Scientist: How does a binder grip a surface that offers little more than small nonpolar side chains, exposed backbone and a few charges? That is the problem at this site on the anaerobic benzoate catabolism transcriptional regulator from Terricaulis.

The target sequence, possibly one domain of the protein, is: MAKDQKTDPRAASGADRHIGARIRALRLETGTSQEALAAAIGVSFQQVQKYEKGVNRVAASTLMEIARALGVGVEALYPRESKTGSREIWLDDPQAQDIGAVMGKLNAEGRRLLLQIARSLAADEKLRIKDRK

The starting binder, a nanobody, is: QVQLVESGGGLVQAGGSLRLSCAASGFLDNILAMAWYRQAPGKEREWVAAILIFTGRTRYADSVKGRFTISRDNAKNTVYLQMNSLKPEDTAVYYCNVVERRPNGTVYPYWGQGTQVTVSA

Structure prediction before any mutation:
Amino acid sequence: MAKDQKTDPRAASGADRHIGARIRALRLETGTSQEALAAAIGVSFQQVQKYEKGVNRVAASTLMEIARALGVGVEALYPRESKTGSREIWLDDPQAQDIGAVMGKLNAEGRRLLLQIARSLAADEKLRIKDRK
Amino acid sequence: QVQLVESGGGLVQAGGSLRLSCAASGFLDNILAMAWYRQAPGKEREWVAAILIFTGRTRYADSVKGRFTISRDNAKNTVYLQMNSLKPEDTAVYYCNVVERRPNGTVYPYWGQGTQVTVSA
């Protein structure tokens, strides 16, 4: 019979079930069969069923393959971090991309100085985005 | 119109070798994987081997590991299956499979007509 699952810190219940549910939801959204996804990542049809049910942990490399097959970034397969809800906003911002390009042209000292300036600006309350009530 | 044409099947004695090939023609935008499947009479079609296009990673069913090798042409439209140490249990129709992610996001499989492999004792 089942062992006491309360003491197993590696129990693949919450996160693995969420990842499996996300895989299934995204697969269905694209009209992709389990067999087609299995073919796309080179595993058996039964292995995809196990992934979607959260029965098997999915290796990181396999998650990347699934994400590529489904046309999403691998982050779409993980639980969202609501506490860091601003992280995704700036990836598509042209000004953020321009800052990234500038940093790519700087050596380590230049990057440190740029970051110091950015932090100083963010500390100025007049220059910050105000929290909504 | 995508077409897959398998070749290289035939009759071979146990312990022998065959090399299957599959040429894909037609328009394919975003190939994710190329694979071989097989179906013996009265049985369900089973996955045999796959090669993932992005990474080049190969994977095999346990029943063929160490005996079969999947590879593809650098022109990227032909996949091969080298089958060594063949057993009567390998007797089946072998199907080529190519998987594409369509622009609408659907992962869509294309199948060949199959080529017969018969391994005699």

Colleague: Every structure and outcome here reflects how a prediction model sees the interface, and none is a laboratory measurement. Numbering is sequential along each chain and follows no antibody scheme.

Scientist: What does Val99 to Ala do, in the binder's CDR3 loop?

Colleague: Predicted affinity is higher, and this variant becomes the running best. Both side chains rest on target Ala39 and Ala40, but binder Trp47 now also reaches target Ser44, and binder Ala50 meets target Gly42. The smaller residue may let the surfaces settle closer.

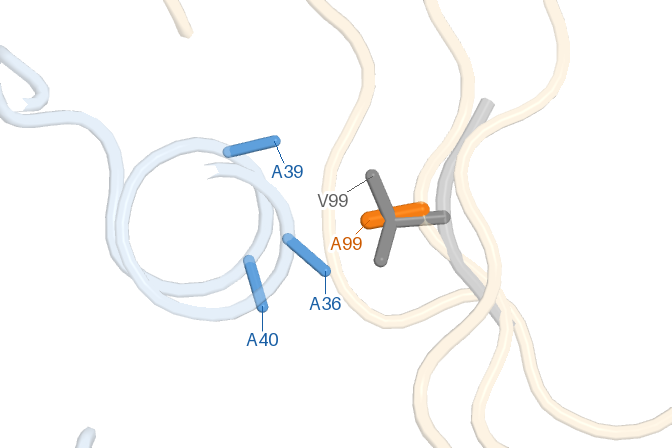
Val99 to Ala beside target Ala39 and Ala40, with the old side chain gray, the new one orange and target residues blue. Only one of the repeated predictions is pictured each time, with dashes for its possible hydrogen bonds; the description keeps to bonds found in a majority of the models.

Scientist: And Ala99 to Phe, at the same position?

Colleague: That variant is far less likely to bind, by the model, so Ala stays. No reliable binding arrangement emerges. An aromatic ring probably cannot fit where a methyl group meets target Ala39 and Ala40.

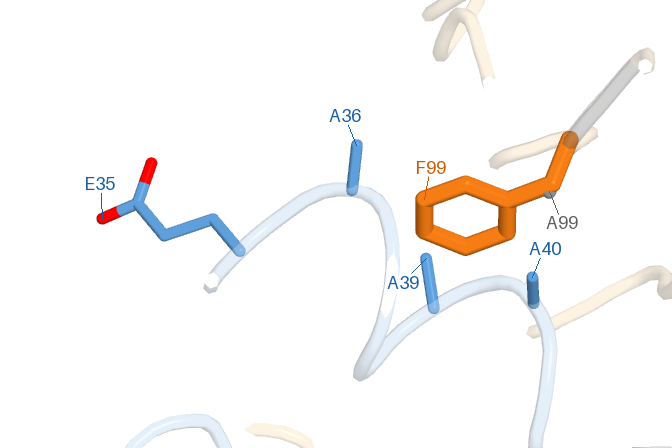
Ala99 to Phe, overlaid on the earlier design's pose, near target Ala36, Ala39 and Ala40.

Scientist: What about reversing a CDR3 charge, Arg101 to Asp?

Colleague: It is predicted to be very harmful and is dropped. Arg101 only grazes target Arg68, Ala69 and Gly71, yet with Asp the model cannot place the binder confidently. Such light contacts don't explain the loss, though backbone carbonyls at the end of that target helix may repel a carboxylate.

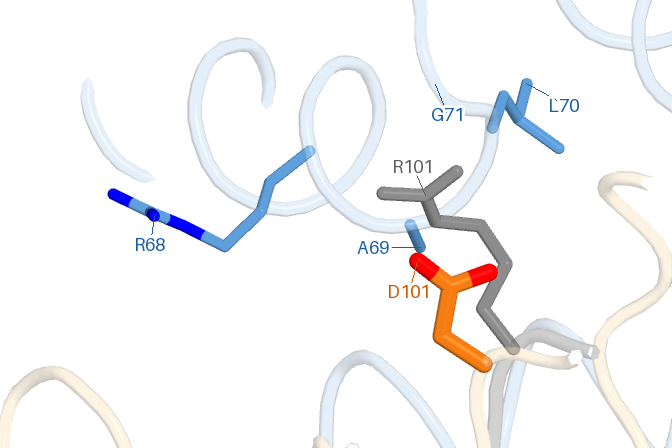
Arg101 to Asp, with target Arg68, Ala69, Leu70 and Gly71.

Scientist: Further along CDR3, how does Pro109 to Gln fare?

Colleague: The model finds it more likely to bind, so Gln109 joins Ala99 in the running best. Pro touches target Ala36, while Gln covers Ala39 as well. Its longer, flexible side chain seems to follow the helix surface better.

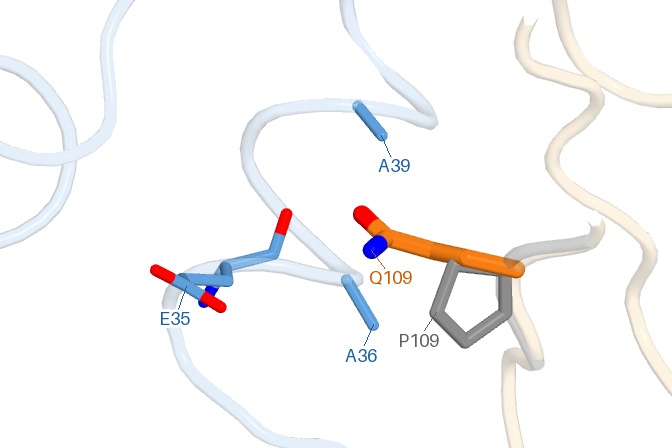
Pro109 to Gln beside target Glu35, Ala36 and Ala39.

Scientist: What happens with Leu32 to Asn, in CDR1?

Colleague: Predicted affinity is lower, and Leu is retained. Leu spans target Ala40 and Ala69, whereas Asn reaches only Ala40. Binder Arg101 picks up target Leu70, but that apparently cannot make up for poorer coverage of the nonpolar patch.

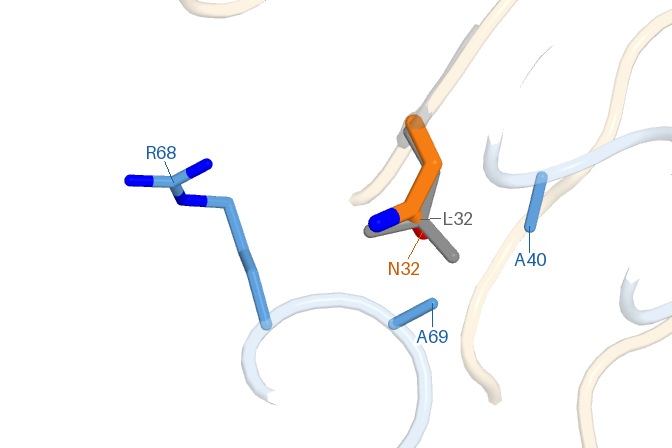
Leu32 to Asn, with target Ala40, Arg68 and Ala69.

Scientist: And Arg59 to Thr, in CDR2?

Colleague: It is predicted to be harmless but no improvement, so Arg stays. Arg hydrogen-bonds to target Thr62 and the Ile41 backbone, and lies against Gly42 and Val43. Thr bonds to the target's Gly42 backbone instead. Meanwhile, binder Gln109 gains contact with target Glu35, and binder Arg57 loses its hydrogen bond to target Ser61. The exchanges may roughly cancel.

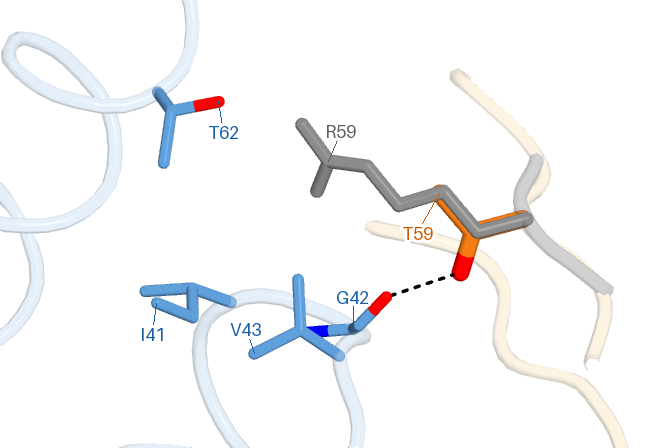
Arg59 to Thr among target Ile41, Gly42, Val43 and Thr62.

Scientist: Back in CDR1, what does Leu32 to Val give?

Colleague: A design less likely to bind than the running best, by the model, so it is set aside. Like Asn, Val keeps target Ala40 and loses Ala69. Since Val is nonpolar too, the inference is that this position needs Leu's reach.

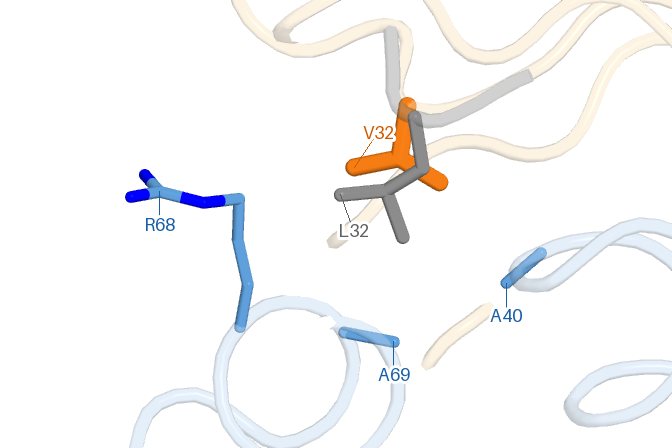
Leu32 to Val near target Ala40, Arg68 and Ala69.

Scientist: How about Ala99 to Leu?

Colleague: Predicted affinity is much lower, and Ala remains. The fit against target Ala39 and Ala40 gives way to an uncertain placement of the whole binder. Together with Val and Phe, this suggests a tight space that suits Ala, admits Val and excludes larger residues.

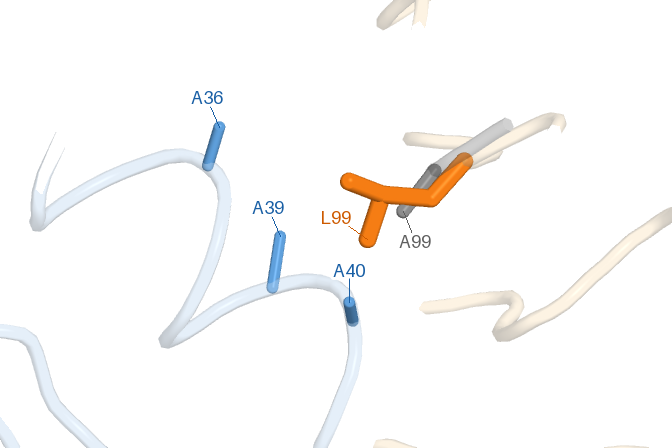
Ala99 to Leu, superimposed on the earlier pose, with target Ala36, Ala39 and Ala40.

Scientist: What comes of Leu52 to Asp, in CDR2?

Colleague: The substitution is predicted to be harmful and is not kept. Leu sits against target Ile41 and Glu65. Asp forms a salt bridge with target Arg68, but gives up that packing and puts a negative charge beside Glu65. Those costs probably outweigh the new bridge.

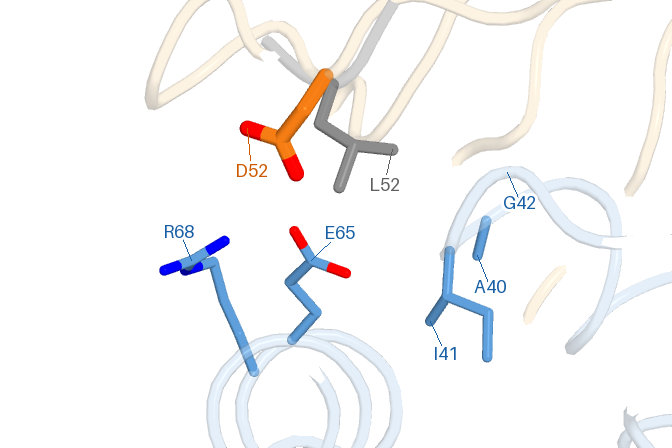
Leu52 to Asp, with target Ile41, Glu65 and Arg68.

Scientist: Suppose Leu32 to Phe, Ala33 to Trp, Ala50 to Lys and Arg101 to Lys come together, across the three loops?

Colleague: The model makes that variant far less likely to bind, and none is adopted. In the running best, these positions touch target Ala40, Ala69, Gly42 and Gly71, whereas the variant has no dependable docking. Crowding where the binder's alanines sat is plausible, but no single substitution can be blamed.

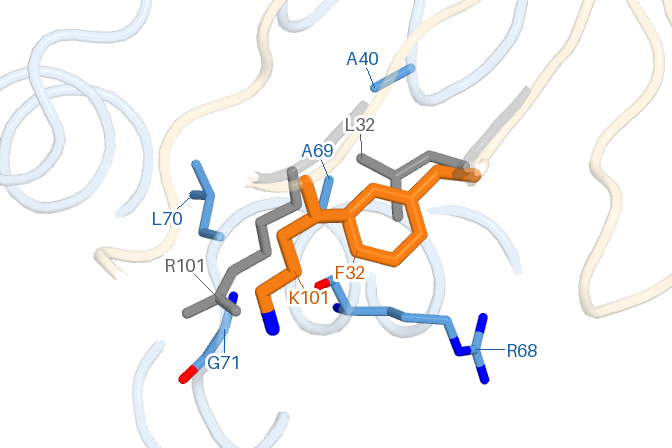
Leu32 to Phe and Arg101 to Lys, placed on the earlier pose, near target Ala40, Ala69 and Gly71.

Scientist: And Ala33 to Glu, Phe54 to Lys, Ala99 to Gly and Arg101 to Lys together?

Colleague: Predicted affinity is far lower, leaving the running best unchanged. The original residues meet target Ala39, Ala40, Arg68 and Gly71, but their replacements yield no trustworthy complex. Burying a charge against target Ala40 could hurt, as could losing the methyl group at binder position 99, though the effects cannot be separated.

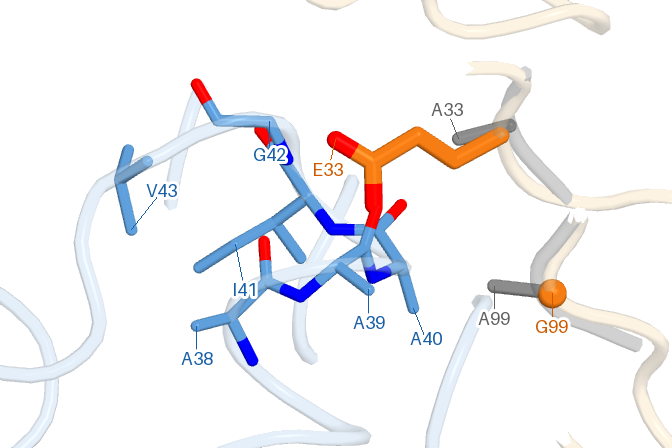
Ala33 to Glu and Ala99 to Gly, overlaid on the earlier pose, along target Ala38 through Val43.

Scientist: What about Thr55 to Asn in CDR2, with Glu100 to Gln, Thr106 to Arg and Val107 to Ile in CDR3?

Colleague: The set is predicted to be helpful, and all four enter the running best. Where Thr55 merely brushes target Arg68, Asn hydrogen-bonds to target Glu65. Arg106 keeps Thr's hydrogen bond to the target's Thr30 backbone and adds bonding and packing at Gly31.

Ile107 preserves Val's backbone bond to target Thr32 and its packing on Thr32 and Ala36, while extending to Ala40 and Ala69, a natural match for a larger nonpolar side chain. Neither Glu100 nor Gln100 touches the target steadily. Any of these substitutions may contribute, and none is isolated.

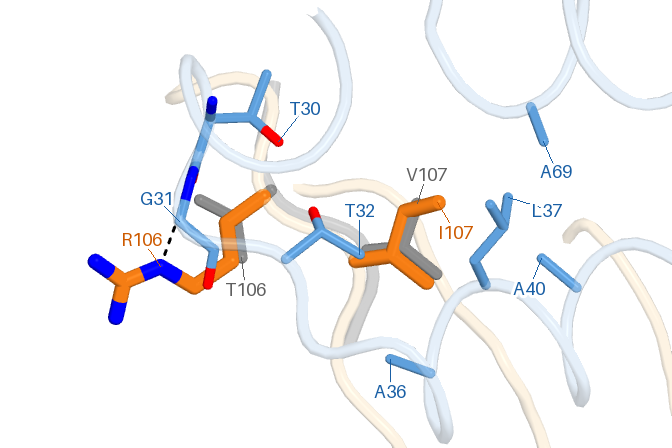
Val107 to Ile and Thr106 to Arg, with target Thr30, Gly31, Thr32, Ala36, Ala40 and Ala69.

Scientist: How does the combination of Arg57 to Thr, Arg106 to Glu, Ile107 to Leu and Gln109 to Met compare?

Colleague: It is less likely to bind, by the model, and is discarded. Thr57 loses the salt bridge to target Glu65, and Glu106 loses the backbone bonds to target Thr30 and Gly31. Binder Asn55 also lets go of Glu65, and binder Arg59 of target Gly42 and Val43. Leu107 adds target Leu37 and Met109 adds target Glu35, but the extra packing seems insufficient to offset the combined losses.

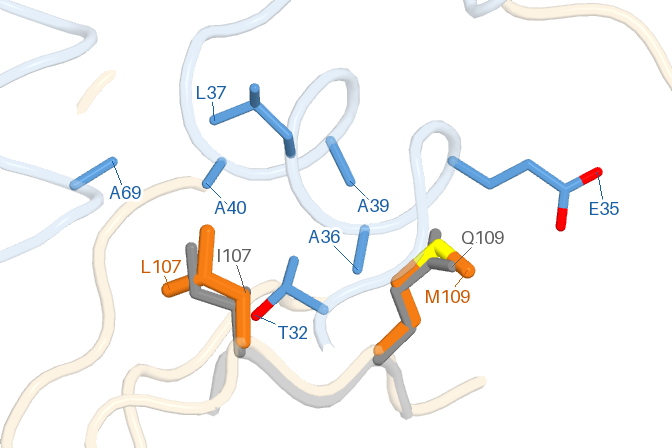
Ile107 to Leu and Gln109 to Met near target Thr32, Glu35, Ala36, Leu37 and Ala39.

Scientist: What does Phe54 to Ile do, in CDR2?

Colleague: Predicted affinity is about the same, and Phe stays. Phe leans on target Glu65 and Arg68, while Ile keeps only Arg68, and binder Arg59 loses touch with target Gly42. The aromatic ring appears dispensable.

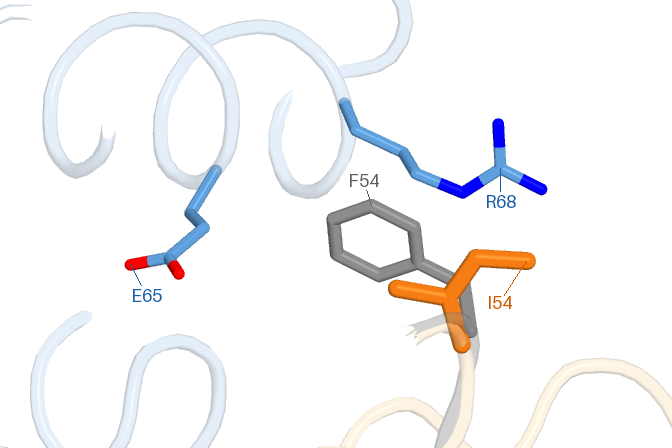
Phe54 to Ile beside target Glu65 and Arg68.

Scientist: And Gly105 to Leu, in CDR3?

Colleague: It is predicted to be harmless, without benefit, so Gly is kept. Gly skims target Thr30 and Thr32, whereas Leu settles against Thr30. That contact may be too peripheral to matter.

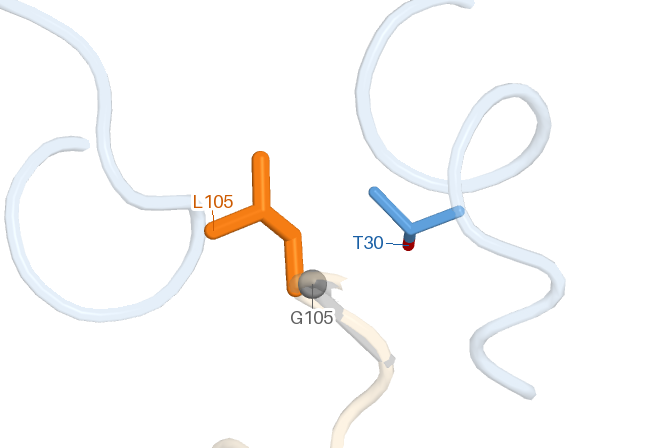
Gly105 to Leu next to target Thr30.

Scientist: Which design is best overall?

Colleague: The one carrying Thr55 to Asn, Val99 to Ala, Glu100 to Gln, Thr106 to Arg, Val107 to Ile and Pro109 to Gln. Its modelled interface is confident, and its predicted affinity is far higher than the starting design's.

Its sequence is: QVQLVESGGGLVQAGGSLRLSCAASGFLDNILAMAWYRQAPGKEREWVAAILIFNGRTRYADSVKGRFTISRDNAKNTVYLQMNSLKPEDTAVYYCNVAQRRPNGRIYQYWGQGTQVTVSA

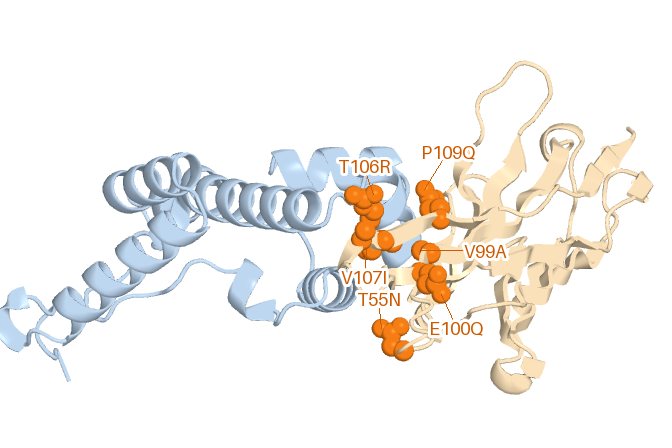
The final complex, with the target pale blue, the binder pale orange and side chains that differ from the start as orange spheres.

Scientist: So what does this target want from a binder?

Colleague: The predictions favor a close fit over target Ala36, Ala39, Ala40 and Ala69. On the binder, that means a small Ala99, a nonpolar residue with Leu's reach at 32, and Gln109 along the helix. Binder Ala33 and Ile107 complete that cover, while nonpolar Leu52 and framework Trp47 meet the target stretch from Ile41 to Ser44.

Around this core, the favored design supplies hydrogen-bond donors: Asn55 and Arg57 for target Glu65, and Arg101 and Arg106 for the target backbone. The evidence for binder positions 33, 55, 57, 106 and 107 comes only from combined substitutions. Positions 54, 59 and 105 each tolerate the replacement tried.

The predictions disfavor bulk at binder position 99, shorter side chains at 32, and negative charge at 52 or 101.